An isoleucine lies at the heart of this site, a hydrophobic side chain on a helical surface rich in charged and polar residues. It belongs to a thioredoxin-like fold domain-containing protein from unclassified Candidatus Pelagibacter, and the binder facing it is a 118-residue nanobody. All structures and binding effects here are model predictions, so experiments might show something different.

Target sequence: MTKKNEMMRIIYNTLLIFFLSLSAQAQDFSNLSFGNSSAKVKLKIYSSLTCPYCAEFHMKTLPKLLDSYVTKNMMYIEIMDFPLDYAALNAAKIQKCLSIERQEEYLNNIYSNQSKWSNAKTLEQINENLKNIFLEYNPNNSKFEECLKNKEIENRVLQDRIDAQKKYKIDSTPSVVINEKKYSGSLKFDDLRVAINKLL

Starting nanobody: EVQLQESGGGLVQAGGSLRLSCAASGSILSIVASGWYRQAPGKQREVVAVILSSGKIDYVDSVKGRFTISRDNAKNTVYLQMNSLKPEDTAVYYCNVLSLGRGGGEEWGKGTLVTVSS

Predicted starting complex, target first:
């Protein structure tokens, strides 16, 4: 092999290793979802983690939707962010740092214990309460702090809110979008069931 | 918490330009997003443009290429440069911030009327 051919091969190998390194460091901040994305009915649920009605929807209505439709391959559900305050923003940010398999458990804990972690008088105490919850799913104290300071995660969470406002004119939580149309009826399961069944 | 004062609205002929300003005061350090919304008569309020504290910008499709949002951090002021105005742009324009500090949430200005005549 000539000197020139050897150098070109080294350059190509170095560039390949560099590109593989970069792709291995990419972060995925995908939203929590349920079901198959090819399902006939697609729901987006816009929520704030400090919203009491969002906690009620998550704990009471979402399980019925999962059981009635998602387990039967009729529905795909995405959980979208619409933070109404700084505590909700931070709770959503640290969710994005958990593995996808931990995010559902985390979200159930956040909603079922909403009054306990979110009712502190200072953001510092709220963040301490959030840290205690986060550590149950990722026992890495420095990771929690990294997530709270991460501007890319913050932008990702806030983009859901911006997109909701642009696409669907959403201004409150919880809000449900069914097949790209904002649902304007009651969020009780029986009323949602009637609307969903019309689309099946 | 945060007080917002819009200015720069008025009457303009189609094809013309206006520059809206929104000066923020009060607890401004907790602002994470600033933007412009508009409400035409008989219509729902819609987002026009948003700028995040990171500098990330987003526009509704109908104004892309014509409107530019910008921020002057030294003056705590957000601007909307509106070029190539159309009669369909006639609306009350509202400044909005998302403030996530103590007592925070969305804060709205009182609005400034933009009328575009044909």
């Amino acid at each position: 092999m000539t000197k020139k051919n050897e150098m070109m091969r080294i350059i190509y190998n170095t560039l390949l290793i560099f590109f593989l390194s970069l792709s291995a460091q990419a972060q995925d901040f995908s939203n929590l979802s349920f079901g198959n994305s090819s399902a006939k009915v697609k729901l987006k649920i816009y929520s704030s983690l400090t919203c009491p009605y969002c906690a009620e929807f998550h704990m009471k209505t979402l399980p019925k939707l999962l059981d009635s439709y998602v387990t039967k391959n009729m529905m795909y559900i995405e959980i979208m962010d619409f933070p109404l305050d700084y505590a909700a923003l931070n709770a959503a940010k640290i969710q994005k740092c958990l593995s996808i398999e931990r995010q559902e458990e985390y979200l159930n804990n956040i909603y079922s214990n909403q009054s306990k972690w979110s009712n502190a008088k200072t953001l510092e105490q709220i963040n301490e309460n959030l840290k205690n919850i986060f550590l149950e799913y990722n026992p890495n104290n420095s990771k929690f702090e990294e997530c709270l300071k991460n501007k890319e995660i913050e932008n990702r969470v806030l983009q859901d809110r911006i997109d909701a406002q642009k696409k669907y004119k959403i201004d409150s939580t919880p809000s449900v979008v069914i097949n790209e149309k904002k649902y304007s009826g009651s969020l009780k399961f029986d009323d949602l069931r009637v609307a969903i069944n019309k689309l099946l | 918490e945060v007080q917002l004062q819009e200015s720069g609205g008025g009457l303009v002929q189609a094809g013309g330009s206006l520059r809206l300003s929104c000066a923020a005061s009060g607890s401004i350090l907790s602002i994470v997003a600033s933007g412009w919304y508009r409400q035409a008569p008989g219509k729902q309020r819609e987002v026009v443009a948003v700028i995040l504290s990171s500098g990330k910008i987003d526009y509704v499709d109908s104004v892309k290429g014509r409107f530019t949002i910008s921020r002057d951090n030294a003056k705590n002021t957000v601007y909307l440069q509106m070029n190539s105005l159309k009669p369909e742009d006639t609306a009350v324009y509202y400044c909005n911030v998302l403030s996530l500090g103590r007592g925070g949430g969305e804060e709205w200005g009182k609005g400034t009327l933009v009328t575009v005549s044909s």

Numbering runs sequentially along each chain, not by an antibody scheme. The isoleucine is target Ile162, which meets Val50 and Asp58 of the binder's CDR2 loop. CDR3 reaches target Asp85, Tyr86, Leu89 and Arg161, while the framework lies against target Gln165, Lys166 and Lys169. Each mutant is made from and compared with the baseline, the best design so far, and every substitution is in the binder.

If the binder is given Leu98Tyr, it will likely bind the target less well. Leu98, in CDR3, rests against target Arg161. Tyrosine trades that contact for packing against target Asp85, Leu89 and Leu158, plus a hydrogen bond to the Asp85 backbone. A longer list of contacts need not mean a better fit, and leucine's shape may simply suit this space.

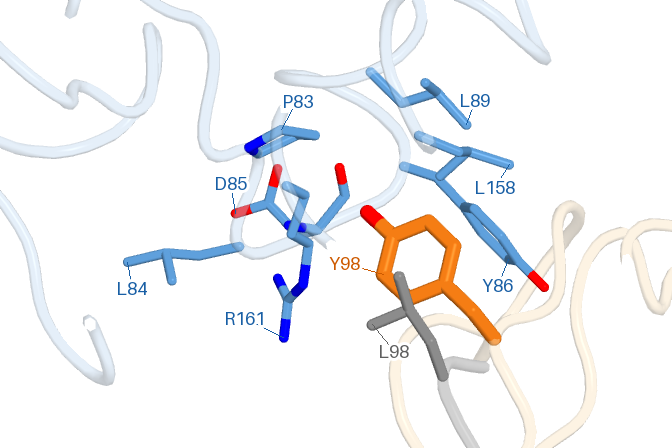
Leu98Tyr, with the old side chain in gray, the new one in orange, and target residues including Asp85, Leu89, Leu158 and Arg161 in blue. Each close-up shows one of several predicted models, with close polar atoms joined by dashes; the discussion ignores those that don't recur across predictions.

The Gly101Ser mutant's engagement with the target likely remains steady. This CDR3 glycine only grazes target Tyr86, and serine finds no lasting partner, so little changes at the interface. The starting design remains the baseline.

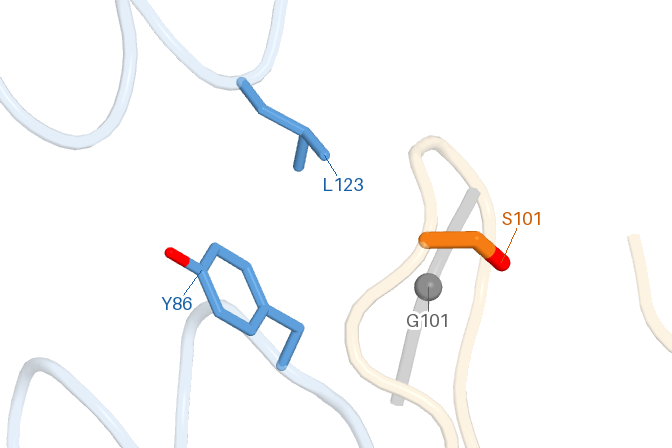
Gly101Ser, with target Tyr86 and Leu123.

Next is the binder carrying Leu52Ile, which is predicted to underperform the baseline. In CDR2, Leu52 lies against target Asn155 and Leu158, and isoleucine keeps Leu158 but exchanges Asn155 for Ile162. Binder Asp58 also stops packing against target Lys166, although binder Gln44 gains a hydrogen bond to the backbone of target Lys169. Isoleucine branches closer to the backbone than leucine, which may disturb how the loop sits.

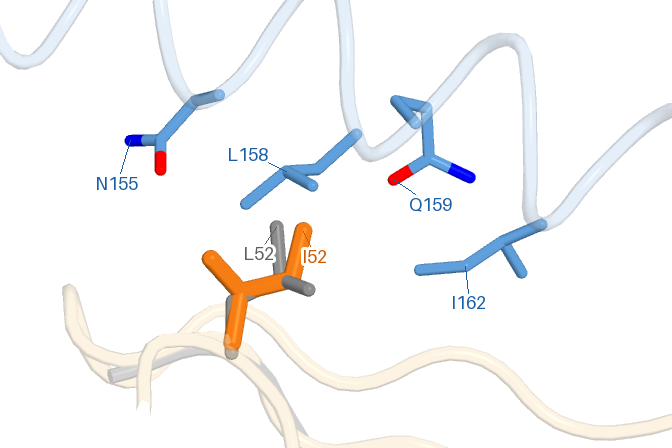
Leu52Ile, with target Asn155, Leu158, Gln159 and Ile162.

Where Leu52Trp + Asp58His is made, predicted affinity falls steeply. Besides replacing Leu52 with a bulky ring, this removes the CDR2 carboxylate that hydrogen-bonds to target Gln159 and forms a salt bridge with target Lys166. The mutant cannot be placed reliably on the target, and this pairing cannot tell us how much each substitution contributes.

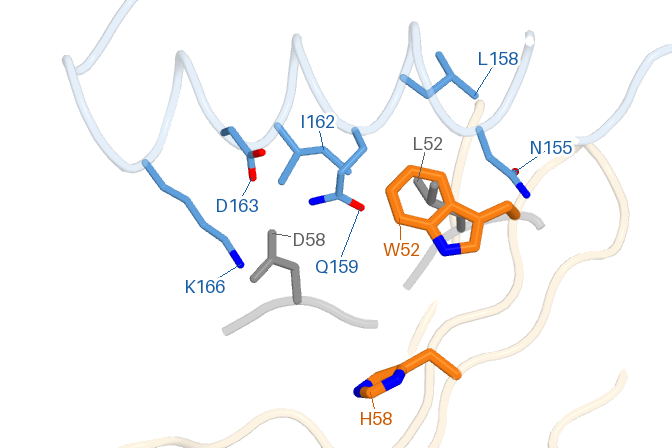
Leu52Trp + Asp58His, with target residues including Asn155, Leu158, Gln159 and Lys166.

If the binder is given Ser53Ala, it will likely bind much as before. Ser53, in CDR2, only brushes target Lys151 and Glu154, and alanine makes no stable contact. The hydroxyl seems to contribute little in this baseline, and the substitution is not kept.

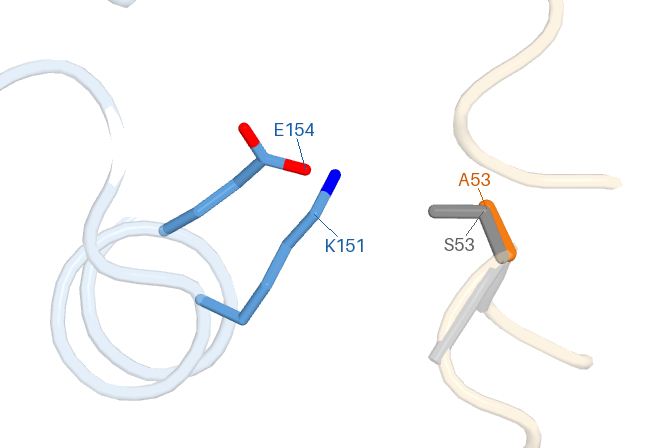
Ser53Ala, with target Lys151 and Glu154.

The Glu106Leu mutant's engagement with the target likely fades sharply. Glu106, in CDR3, forms a salt bridge with target Arg161 and a hydrogen bond with target Gln165. Leucine can supply neither, which plausibly explains why no convincing bound arrangement emerges.

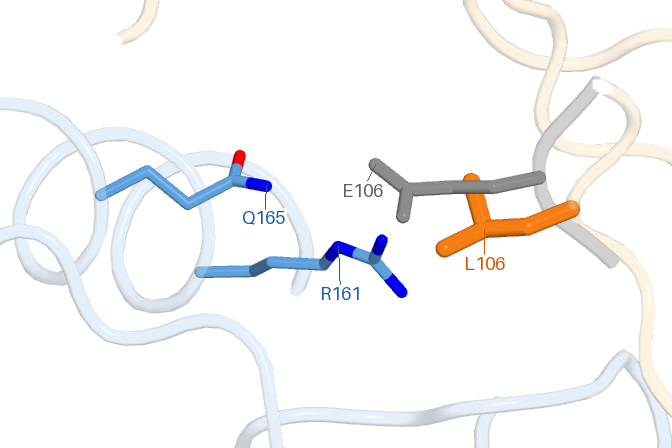
Glu106Leu, with target Arg161 and Gln165.

Here is the binder carrying Asp58Leu, which is expected to bind far less well than the baseline. Leucine could in principle keep aspartate's contact with target Ile162, and it removes a negative charge near target Asp163. It cannot replace the polar bonds to target Gln159 and Lys166, however, and the modelled complex becomes unreliable. Those bonds appear to outweigh any repulsion.

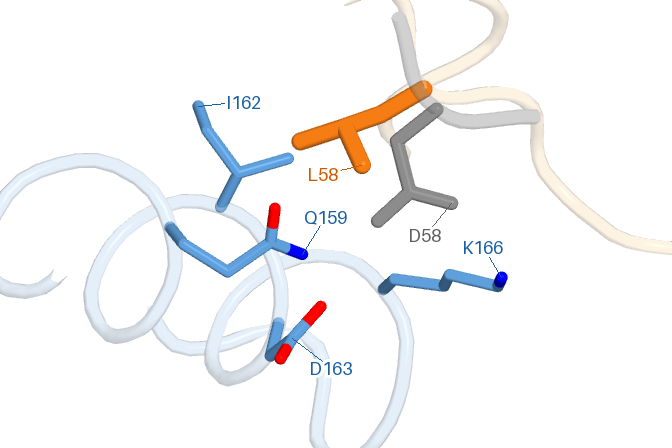
Asp58Leu, with target Gln159, Ile162, Asp163 and Lys166.

Where Ile31Leu is made, predicted affinity climbs. Neither side chain at this CDR1 position holds a contact with the target, but binder Ser53 gains a hydrogen bond to target Glu154. The benefit may be indirect, arising from how the neighboring loops settle. Ile31Leu joins the baseline.

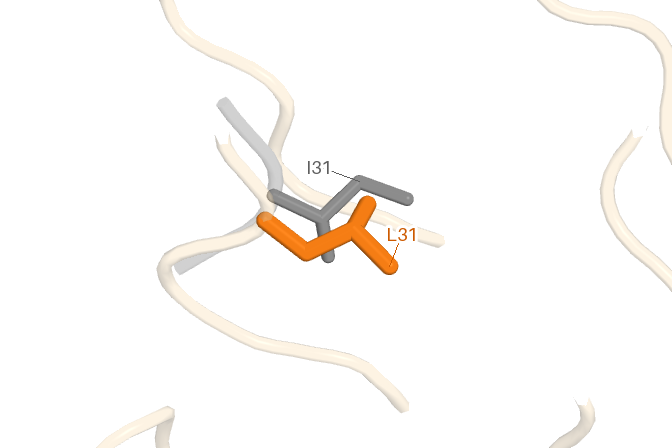
Ile31Leu, with no target residue near enough to draw.

If this baseline is given Asp58Ser, it will likely bind far worse. Serine hydrogen-bonds to target Lys166, but the salt bridge is gone, along with the bond to target Gln159 and the packing against target Ile162. Polarity alone seems insufficient, and the position probably needs aspartate's charge and reach.

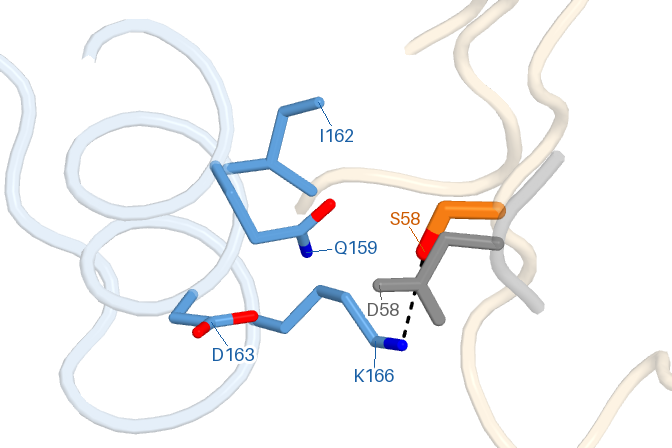
Asp58Ser, with target Gln159, Ile162, Asp163 and Lys166.

The Val50Met mutant's engagement with the target likely weakens. Both side chains at this CDR2 position touch target Ile162. New contacts even appear elsewhere: binder Val32 meets target Glu154, binder Leu98 meets target Asp85, and binder Glu46 forms a salt bridge with target Lys169. These gains do not explain the decline, though a long, flexible methionine may be harder to accommodate than a compact valine.

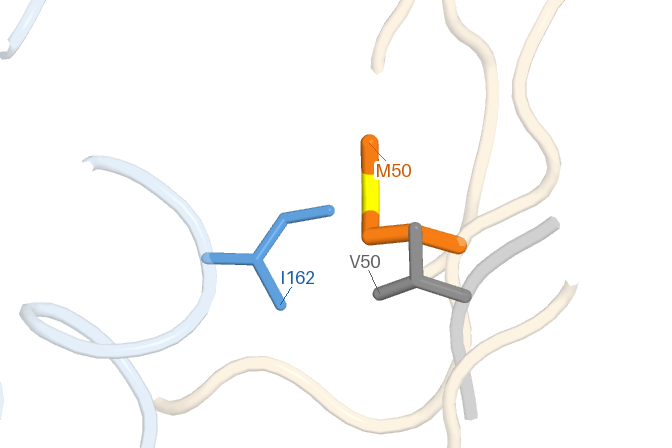
Val50Met, with target Ile162.

Now comes Gly101Ser on the binder carrying Ile31Leu, and it is predicted to outperform the baseline. Neither glycine nor serine holds a target contact here, so the contacts offer no reason, although serine might restrain CDR3. The same substitution looks neutral in the starting design, which suggests that its effect depends on the background. Gly101Ser is carried forward.

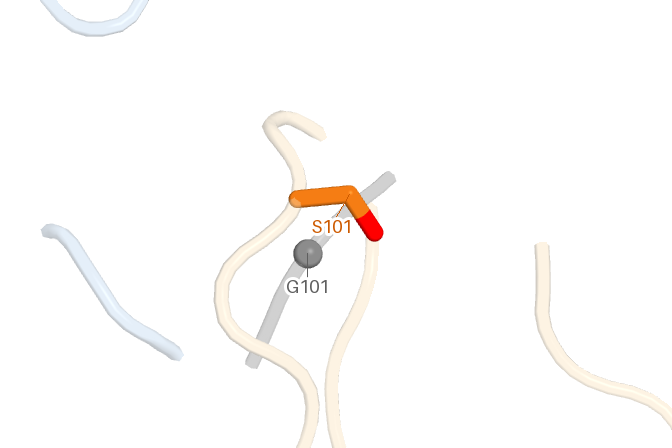
Gly101Ser, with no target residue within drawing distance.

Where Leu52Ile is made on this new baseline, computed affinity drops steeply. Leu52 now spans target Asn155, Leu158 and Ile162, and isoleucine lets go of Ile162. Binder Ser53 loses a hydrogen bond to target Lys151, and binder Lys56 comes away from target Asn155, while binder Glu46 gains a salt bridge with target Lys169. In both backgrounds, this small change of shape seems to unsettle other parts of CDR2.

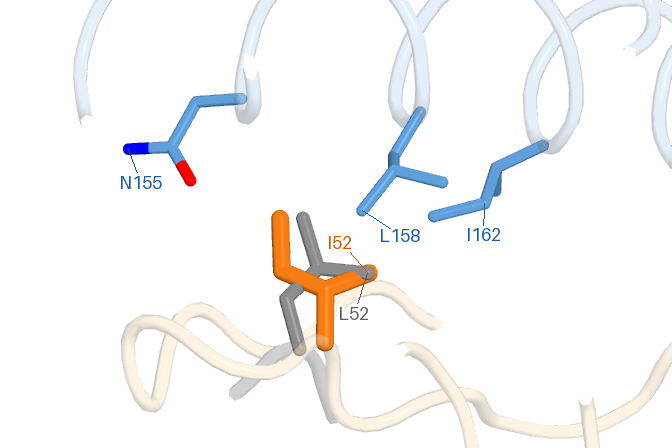
Leu52Ile, with target Asn155, Leu158 and Ile162.

If the binder is given Tyr59His, it will likely bind about as well as the baseline. This CDR2 residue hydrogen-bonds to target Lys166 through its backbone, which histidine does too. Elsewhere, binder Val32 gains contact with target Glu154, and binder Lys64 moves clear of the like-charged target Lys166, while binder Arg102 loses its hold on target Ser118 and Ile126. These shifts may offset one another, and Tyr59 stays.

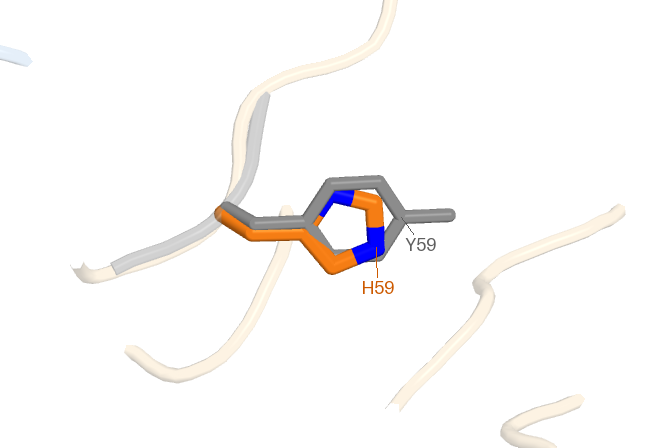
Tyr59His, with no target residue close enough to be shown.

The Leu98Pro mutant's engagement with the target likely fades greatly. Leu98 rests against target Asp85 in this baseline, whereas the proline version has no dependable placement on the target. Proline restricts the backbone and lacks an amide hydrogen, so it may distort the base of CDR3.

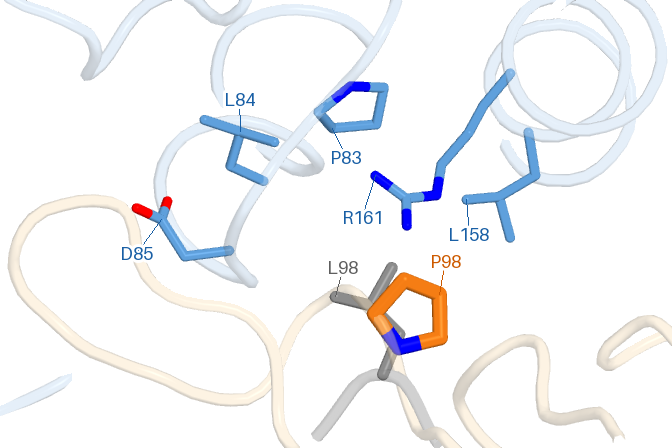
Leu98Pro, with target Pro83, Leu84, Asp85, Leu158 and Arg161.

Here is the binder carrying Gly55Asp + Leu100Asp, which is predicted to outperform the baseline. Position 55, in CDR2, has no persistent target contact before or after. In CDR3, Asp100 lies against target Tyr86 as the leucine does, while binder Val32 loses contact with target Leu89. The contacts do not account for the gain, and neither substitution can be credited alone. Both enter the baseline.

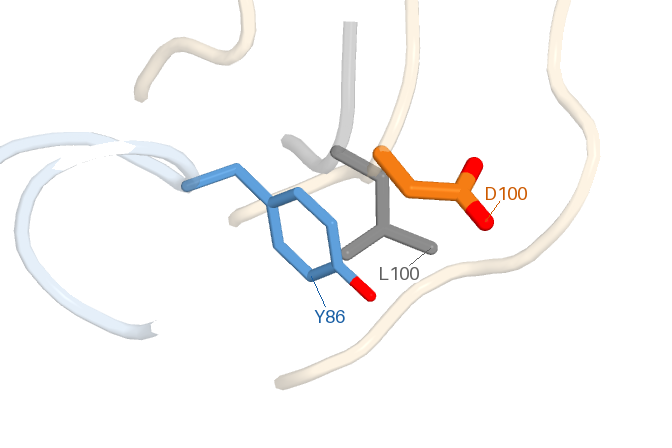
Leu100Asp, with target Tyr86.

Where Val32Leu is made, predicted affinity slips. Val32, in CDR1, touches target Tyr86 and Glu154. Leucine keeps Tyr86 but swaps Glu154 for target Leu89, and binder Ser53 loses its hydrogen bond to target Lys151. The larger side chain may nudge the binder away from that end of the helix, and valine is retained.

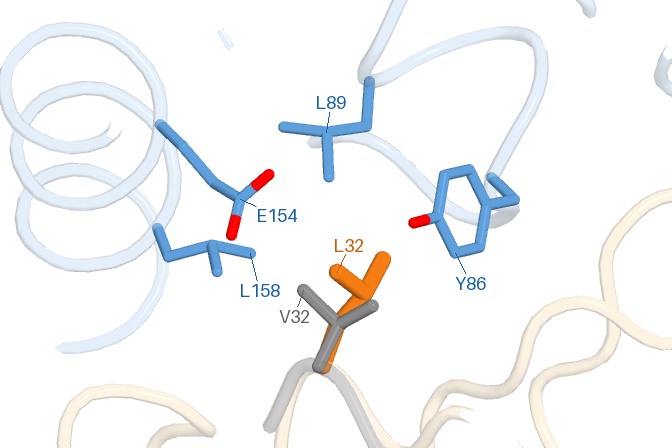
Val32Leu, with target Tyr86, Leu89, Glu154 and Leu158.

The best design overall carries Ile31Leu + Gly55Asp + Leu100Asp + Gly101Ser. It is predicted to bind far better than the starting nanobody, and its interface is modelled with confidence.

Final sequence: EVQLQESGGGLVQAGGSLRLSCAASGSILSLVASGWYRQAPGKQREVVAVILSSDKIDYVDSVKGRFTISRDNAKNTVYLQMNSLKPEDTAVYYCNVLSDSRGGGEEWGKGTLVTVSS

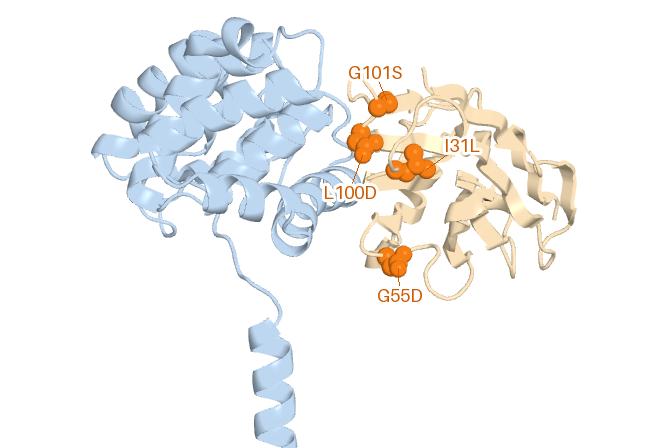
The whole final complex, with the target in pale blue, the binder in pale orange, and side chains that differ from the start as orange spheres.

For this target, the predictions favor a snug hydrophobic center flanked by well-placed acidic side chains. The center is a compact valine at binder position 50 and a leucine at 52, which together cover target Ile162 and Leu158. The acids are binder Asp58, paired with target Lys166 and Gln159, and binder Glu106, paired with target Arg161. Around them, binder Ser53, Ser54 and Lys56 hydrogen-bond along the target helix, framework Tyr37 and Gln44 hold target Gln165 and Lys169, and binder Val32 and Leu98 meet target Tyr86 and Asp85.

The predictions argue against removing either acid, enlarging Val32 or Val50, using isoleucine at 52, or putting tyrosine or proline at 98. Binder position 59, which bonds through its backbone, tolerates histidine. The predicted gains come from the margins, at binder positions with little or no direct contact, so the favored approach is to preserve the center and vary the loops around it.